# Substitutions in a nanobody against an ABM domain-containing protein

The target is an ABM domain-containing protein from Gimesia aquarii.

Target sequence: MIMSEKVIVEWAPFTLAEGISEPALLKASEALQEGFLRKQKGFLRRDLLKREGRQWVDVIHWASNEDASSAMQAVNESTSCQAYFQLMENIEAAEGDMVHFTKVRSWE

Starting nanobody, numbered sequentially along the chain: QVQLVESGGGLVQAGGSLRLSCAASGFTFSIHIMHWYRQAPGKEREWVAAIEAGDDDTHYADSVKGRFTISRDNAKNTVYLQMNSLKPEDTAVYYCNVRVPTGYYRPKEYWGQGTQVTVSA

A model of the two together, with the target as the first chain:
Amino acid sequence: MIMSEKVIVEWAPFTLAEGISEPALLKASEALQEGFLRKQKGFLRRDLLKREGRQWVDVIHWASNEDASSAMQAVNESTSCQAYFQLMENIEAAEGDMVHFTKVRSWE
Amino acid sequence: QVQLVESGGGLVQAGGSLRLSCAASGFTFSIHIMHWYRQAPGKEREWVAAIEAGDDDTHYADSVKGRFTISRDNAKNTVYLQMNSLKPEDTAVYYCNVRVPTGYYRPKEYWGQGTQVTVSA
């Protein structure tokens, strides 16, 4: 019996700091995508979602929990990650703290 | 270890000008976005202006657009707020702010002690 690794879905809600425009967020998001995330082992897909006001969510799919955990540790050495995270307020978003999910099934 | 020290506040007549300074230390100033906030007596702290790192793009609250100018000097680790055409409603304590990533998605916020600006009618 072979147990395949399941995709991990990272749900990372945040509040965009006041005075930061959507174009500025998207510019930093693009730099993060190309300078960091695309290069991480196990990166599969990312969606940046917008809610009301200044509330946003990054949804990131990883090939395994180990890959997600390794990327989380690597952000401290990434200037593009720092440039992105500094755009955010340190307050609880509507969806709460960051959560990881195991993708059990998906349909197309 | 992060320190922000505001200065340049004071008493000024309506229509006058002041220039605030915020001296920063304890982080890599040149790569961080700097903000000014203000808090009037009995009111919530409100955002005033921001200046981005790198290209130095600036952003302003509607209430101060055209009157206030934020700028930075990376060699001196200092951010400035030039306040022109001051109104009594600009009376507040003005705070410098920076958000420094020390973890994932939740940067640590740092504030100065503030500098008082009082605009008399």
């Amino acid at each position: 019996m072979i147990m395949s690794e399941k995709v991990i879905v990272e749900w990372a809600p945040f509040t965009l700091a006041e005075g930061i425009s959507e174009p500025a967020l998207l510019k930093a998001s693009e730099a993060l995508q190309e300078g960091f995330l695309r290069k991480q082992k196990g990166f599969l897909r990312r969606d940046l979602l917008k809610r009301e006001g200044r509330q946003w969510v990054d949804v990131i799919h990883w090939a395994s929990n180990e890959d997600a955990s390794s990327a989380m540790q690597a952000v401290n050495e990434s200037t593009s990650c720092q440039a992105y995270f500094q755009l955010m307020e340190n307050i609880e978003a509507a969806e709460g703290d960051m959560v990881h999910f195991t993708k059990v099934r998906s349909w197309e | 270890q992060v320190q922000l020290v505001e200065s340049g506040g004071g008493l000024v007549q309506a229509g006058g000008s002041l220039r605030l300074s915020c001296a920063a230390s304890g982080f890599t100033f040149s790569i961080h976005i700097m903000h000014w906030y203000r808090q009037a007596p009995g009111k919530e702290r409100e955002w005033v202006a921001a200046i981005e790192a790198g290209d130095d793009d600036t952003h302003y609250a509607d209430s101060v657009k055209g009157r206030f100018t934020i700028s930075r000097d990376n060699a001196k680790n200092t951010v400035y707020l030039q306040m022109n055409s001051l109104k009594p409603e600009d009376t507040a304590v003005y705070y410098c702010n920076v958000r420094v990533p020390t973890g994932y998605y939740r940067p640590k916020e740092y504030w100065g002690q503030g500098t008082q600006v009082t605009v008399s009618a």

All structures and binding changes described here are computational predictions, not experimental observations.

## Step 1: H32->T

Problem: The nanobody's H32, in CDR1, rests against Q86 on a target helix. What does H32->T do?

Solution: It is predicted to weaken binding greatly, leaving no reliable placement for the nanobody. Histidine may support CDR1 in this particular sequence, but its modest contact hardly explains so large a loss.

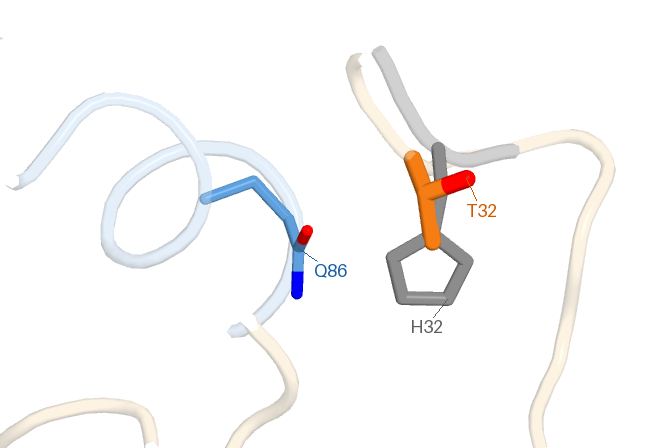
H32->T near target Q86, with the old side chain gray, the new one orange and target residues blue. In every panel, a dashed line is a polar contact in that particular model; only those that persist from model to model count as bonds in the text.

## Step 2: Y105->H

Problem: In CDR3, Y105 lies among target A12, F14, Y84, F85 and M88 and hydrogen-bonds to target D58. Can histidine do the same job?

Solution: Predicted binding is far weaker, and the complex is uncertain. The shorter, more polar histidine probably neither fills this mostly hydrophobic pocket nor reaches D58.

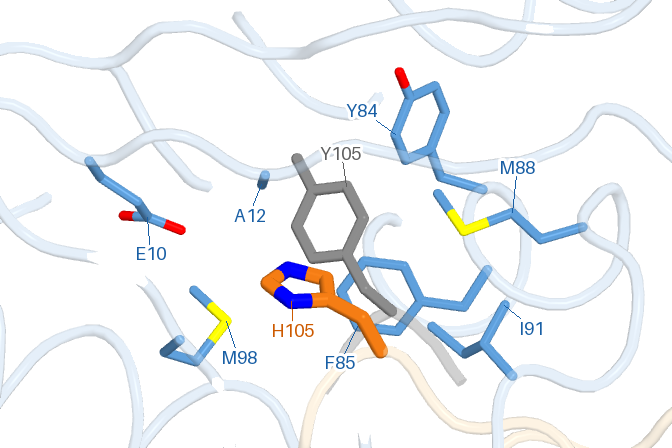
Y105->H with target E10, A12, Y84, F85, M88, I91 and M98.

## Step 3: Y104->Q

Problem: The neighboring CDR3 residue, Y104, hydrogen-bonds to target E10 and touches M72, V75, F85 and M98. How does glutamine fare?

Solution: Y104->Q is predicted to weaken binding sharply, and no dependable bound arrangement emerges. A flexible polar amide is probably a poor match for these nonpolar neighbors.

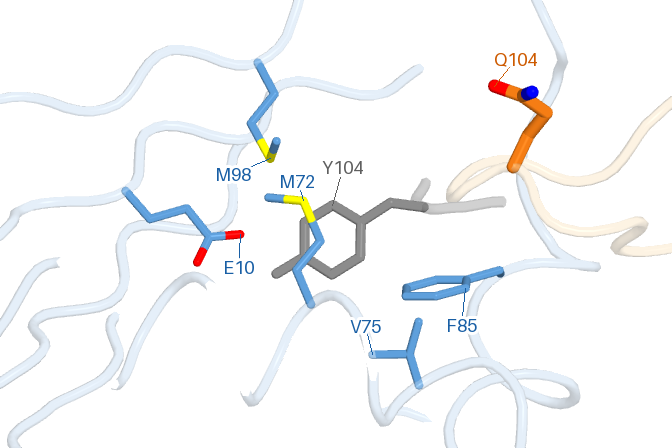
Y104->Q, laid onto the parent's pose, with target E10, M72, V75, F85 and M98.

## Step 4: Y105->F

Problem: Y105->F keeps the nanobody's ring but removes the hydroxyl that bonds to target D58. How much does that matter?

Solution: A large weakening of binding is predicted, with the docking left unresolved. Since only the hydroxyl differs, its bond to D58 is likely essential, perhaps because a buried carboxylate needs a partner.

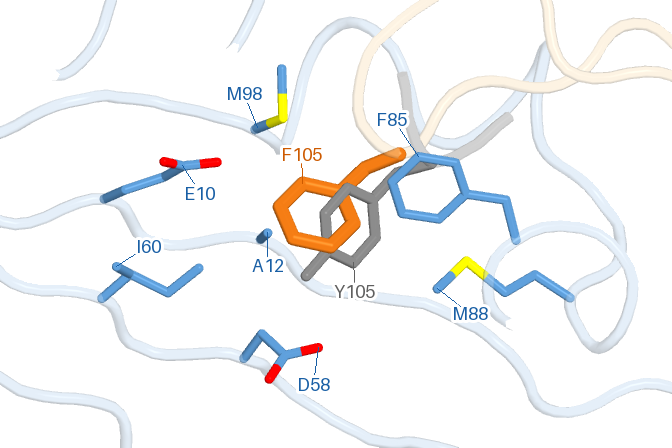
Y105->F with target E10, A12, D58, I60, F85, M88 and M98.

## Step 5: Y104->W

Problem: What happens when tryptophan replaces the nanobody's Y104, between target E10 and the nonpolar M72, V75, F85 and M98?

Solution: The substitution is predicted to strengthen binding and enters the parent sequence. W104 keeps the E10 hydrogen bond and reaches target F36 and A71, though V75 drops away. Nanobody H59 also meets target G19. The indole plausibly fills more of the cavity while still offering a hydrogen-bond donor.

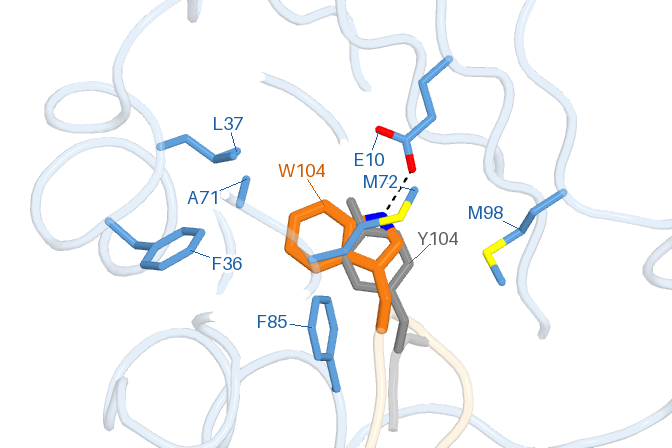
Y104->W with target E10, F36, L37, A71, M72, F85 and M98.

## Step 6: P107->W

Problem: P107 in CDR3 touches target F85 and M88, and its backbone hydrogen-bonds to target N90. What does tryptophan do here?

Solution: Binding is predicted to weaken severely, and the nanobody has no well-defined position. The indole may be too bulky to sit beside the target's M88 to N90 loop.

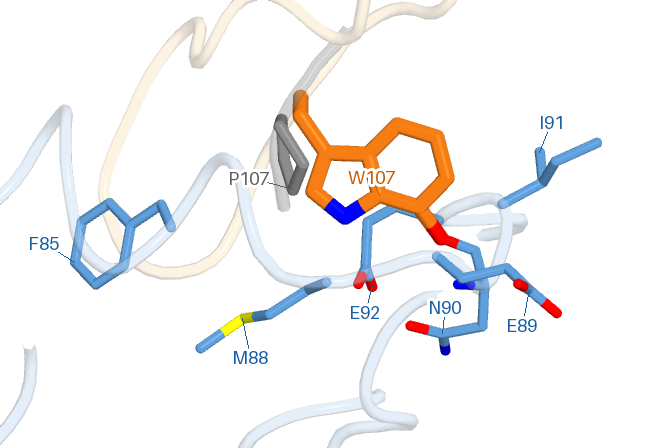
P107->W with target F85, M88, E89, N90, I91 and E92.

## Step 7: R106->K and P107->H

Problem: CDR3's R106 hydrogen-bonds to the backbone of target P13 and touches M98, while P107 meets F85, M88 and N90. What follows from lysine and histidine together?

Solution: The pair is predicted to weaken binding. K106 only grazes target F85 and I91. H107 bonds to the M88 backbone and touches E89 and I91, but the N90 bond is gone. Nanobody Y105 also loses target F14, and H32 loses Q86. The loop may have shifted, though neither substitution can be blamed alone.

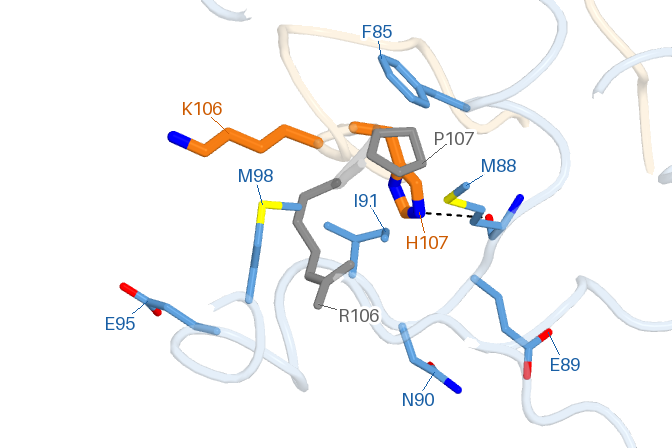
R106->K and P107->H with target F85, M88, E89, N90, I91, E95 and M98.

## Step 8: R106->M

Problem: Methionine removes the charged group of nanobody R106, which bonds to target P13 and lies beside M98. What is the effect?

Solution: Predicted binding is essentially unchanged, so the parent sequence stays. M106 merely brushes target I91, suggesting that the arginine's contacts contribute little.

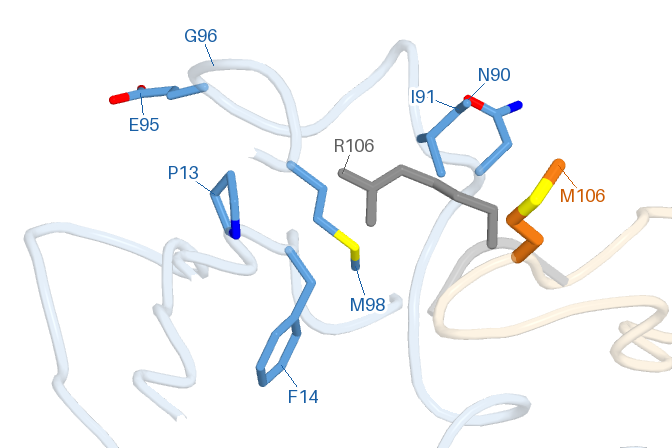
R106->M with target P13, F14, N90, I91, E95, G96 and M98.

## Step 9: R99->K and P107->V

Problem: CDR3's R99 touches target A17 and E89, and P107 meets F85, M88 and N90. How do lysine and valine compare?

Solution: Together they are predicted to strengthen binding, and both are carried forward. K99 keeps the arginine's partners. V107 lies against target F85, M88, E89 and N90 without the backbone bond, while nanobody E109 now bonds to the N90 backbone. R106 releases target P13 and M98. CDR3 may settle better along this edge, but the credit cannot be divided.

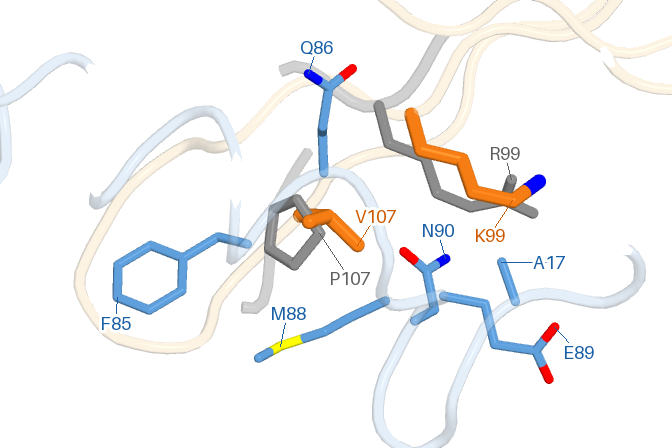
R99->K and P107->V with target A17, F85, Q86, M88, E89 and N90.

## Step 10: H32->T, I33->N, H35->Y and W104->A

Problem: In CDR1, H32 skims target Q86, I33 touches Q86 and bonds to it through the backbone, and H35 skims A17 and E18. In CDR3, W104 fills the cavity beside target E10. What do all four substitutions do together?

Solution: Surprisingly, binding is predicted to stay about level, and the parent sequence is kept. A104 retains only target F85, and V107 loses F85 and M88. T32 and N33 preserve the Q86 contacts, Y35 touches A17 and bonds to the Q86 backbone, and R106 gains a salt bridge to target D97. These gains may offset the emptied cavity. H32->T, costly in step 1, evidently depends on context.

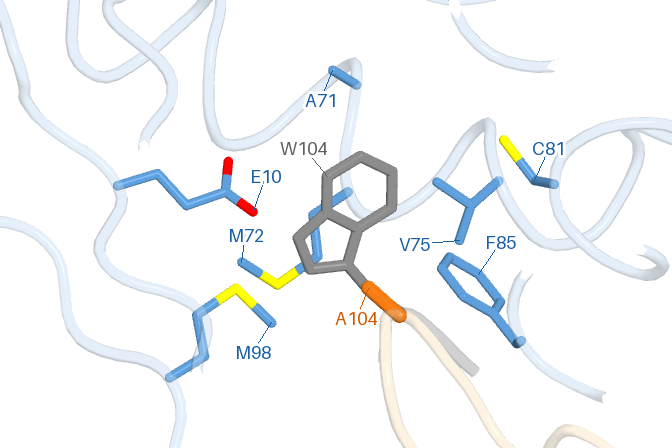
W104->A with target E10, A71, M72, V75, C81, F85 and M98.

## Step 11: H35->S

Problem: The nanobody's H35 makes only glancing contact with A17 and E18 in a target loop. What does serine change?

Solution: H35->S is predicted to weaken binding. S35 has no lasting contact with the target. So little contact is lost that the cause may lie within the nanobody, where a ring could support nearby loops.

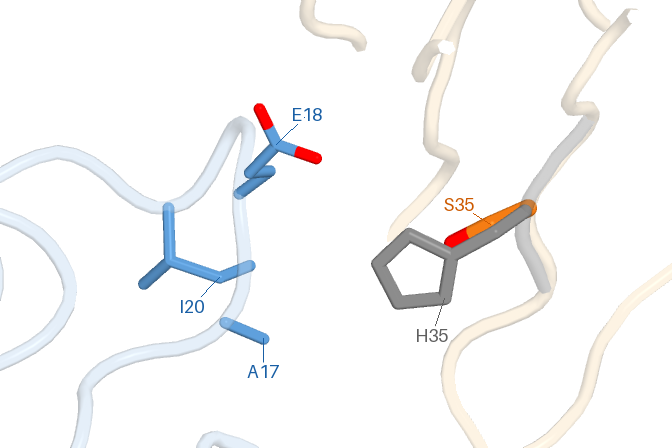
H35->S with target A17, E18 and I20.

## Step 12: P101->L

Problem: P101 in CDR3 sits against Q82, F85 and Q86 on a target helix. How does leucine perform?

Solution: Much weaker binding is predicted. L101 reaches target V75 and keeps Q82 and F85 but loses Q86, while nanobody V107 loses M88 and E89. Proline's compact, rigid ring probably helps shape CDR3 against the helix.

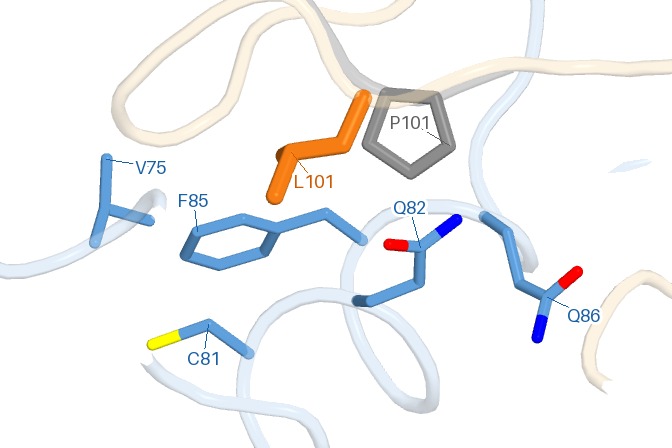
P101->L with target V75, C81, Q82, F85 and Q86.

## Step 13: G103->R, Y105->F, R106->Y and E109->L

Problem: In CDR3, G103 grazes target V75 and F85, Y105 bonds to D58, R106 brushes I91, and E109 bonds to the N90 backbone. What comes of replacing them all?

Solution: The set is predicted to weaken binding greatly and gives no trustworthy complex. Y105->F was damaging alone and could suffice here, so the other substitutions cannot be judged.

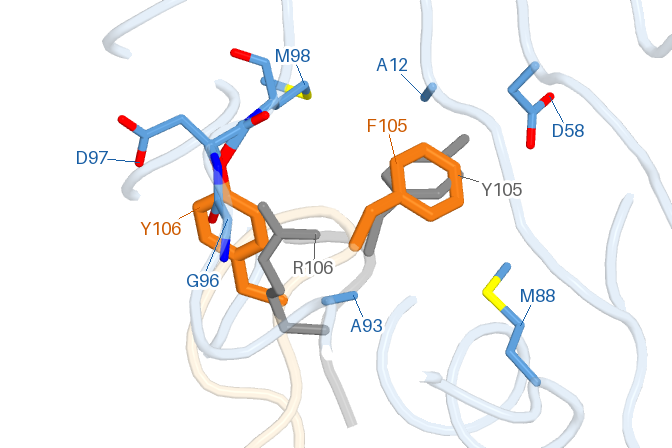
Y105->F and R106->Y with target A12, D58, M88, A93, G96, D97 and M98.

## Step 14: I31->T

Problem: I31 in CDR1 hydrogen-bonds through its backbone to target Q86. What difference does threonine make?

Solution: Predicted binding hardly moves, and the parent sequence stands. T31 keeps the bond, as expected for one that needs no side chain, although nanobody E109 sits less closely against target N90.

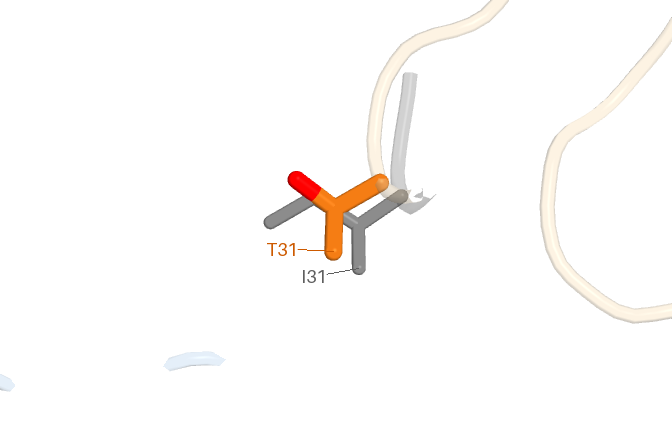
I31->T, with no target residue close enough to be drawn.

## Step 15: D55->L, H59->F, P101->L and Y105->L

Problem: In CDR2, D55 forms a salt bridge with target K27, and H59 touches G19. In CDR3, P101 meets the target's Q82 to Q86 helix, and Y105 bonds to D58. What does a more hydrophobic set do?

Solution: Binding is predicted to weaken drastically, with no convincing docked structure. P101->L was already costly alone, and leucine at 105 cannot bond to D58. Either could explain the result, leaving the CDR2 effects unknown.

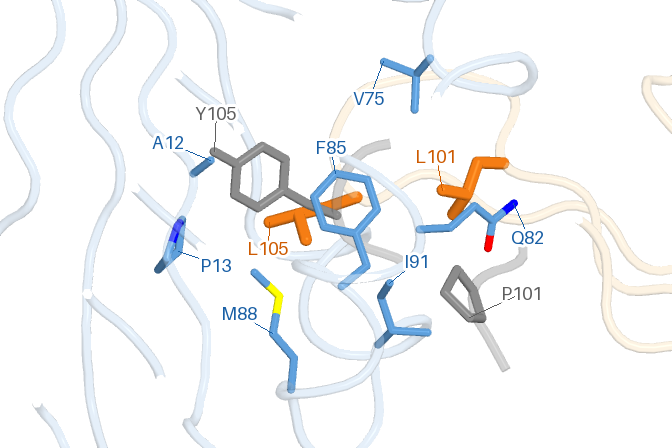
Y105->L and P101->L with target A12, P13, V75, Q82, F85, M88 and I91.

## Step 16: I31->T, E52->N, D55->G and K108->E

Problem: CDR1's I31 bonds to target Q86. In CDR2, E52 grazes target A24 and D55 pairs with K27, while CDR3's K108 has no persistent target partner. How does this combination fare?

Solution: It is predicted to strengthen binding, and all four substitutions join the parent sequence. T31 keeps its backbone bond, but N52, G55 and E108 make no stable target contact. K99 loses target E89, and E109 loosens against N90 while retaining its bond. The contacts do not explain the gain. I31->T was neutral alone, so altered loop shape or charge placement elsewhere may be responsible.

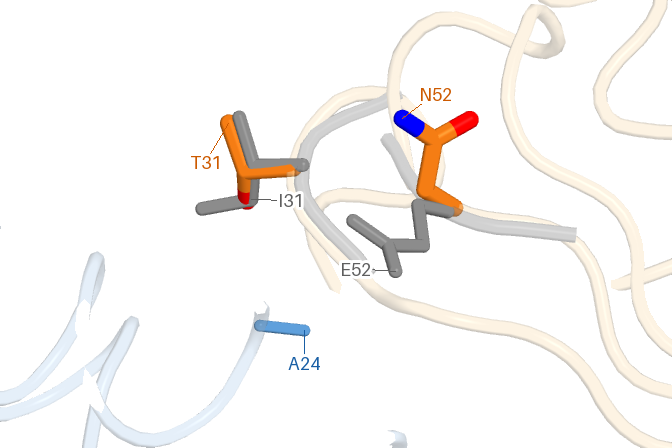
I31->T and E52->N with target A24.

## Step 17: V107->Y

Problem: In the current parent sequence, CDR3's V107 rests against target F85. What does tyrosine do in its place?

Solution: V107->Y is predicted to weaken binding heavily. Y107 touches target M88, E89 and N90 and bonds to the backbones of E89 and I91, while K99 regains E89 and W104 reaches I60. However, position 107 leaves F85, and E109 loses its N90 bond. As may be true of tryptophan and histidine, a bulky ring seems to displace this part of CDR3 despite the added contacts.

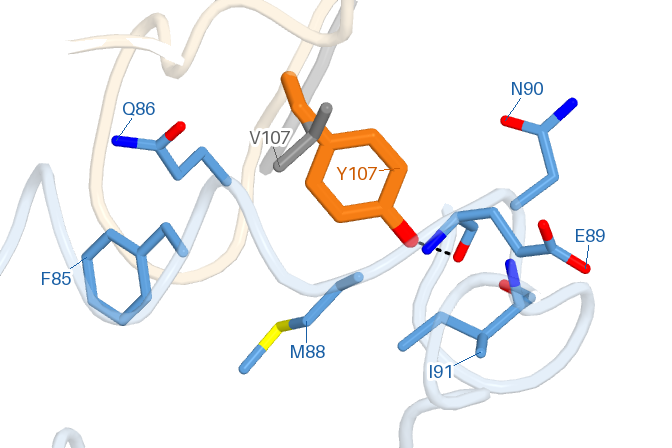
V107->Y with target F85, Q86, M88, E89, N90 and I91.

## What this target wants from a binder

The best design comes from step 16 and is predicted to bind far more strongly than the starting nanobody. It carries I31->T, E52->N, D55->G, R99->K, Y104->W, P107->V and K108->E.

Final sequence: QVQLVESGGGLVQAGGSLRLSCAASGFTFSTHIMHWYRQAPGKEREWVAAINAGGDDTHYADSVKGRFTISRDNAKNTVYLQMNSLKPEDTAVYYCNVKVPTGWYRVEEYWGQGTQVTVSA

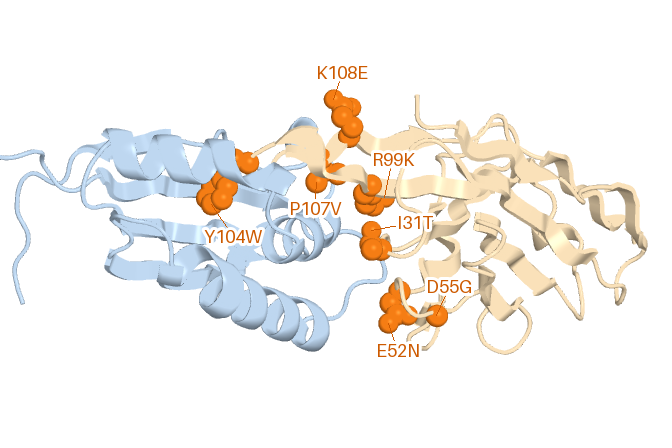
The final complex, with the target pale blue, the nanobody pale orange and side chains that differ from the start as orange spheres.

The predictions favor an interface carried by CDR3. Position 105 calls for tyrosine, with its ring in the hydrophobic pocket and its hydroxyl on target D58. Position 104 does best with tryptophan, which bonds to target E10 amid nonpolar residues, although alanine is tolerated alongside other changes. Proline suits 101, and a compact valine or proline suits 107, with both positions against target F85.

Around this core, the backbones of nanobody T31 and I33 hold target Q86, W47 and H59 cover the target loop at G19, K99 touches A17, and E109 bonds to N90. Positions 31 and 106 allow some variety, and the salt bridge to target K27 appears dispensable.

The predictions argue against removing the Y105 hydroxyl, putting glutamine at 104 or leucine at 101, placing aromatic rings at 107, shrinking H35 to serine, or making H32->T alone in the starting sequence.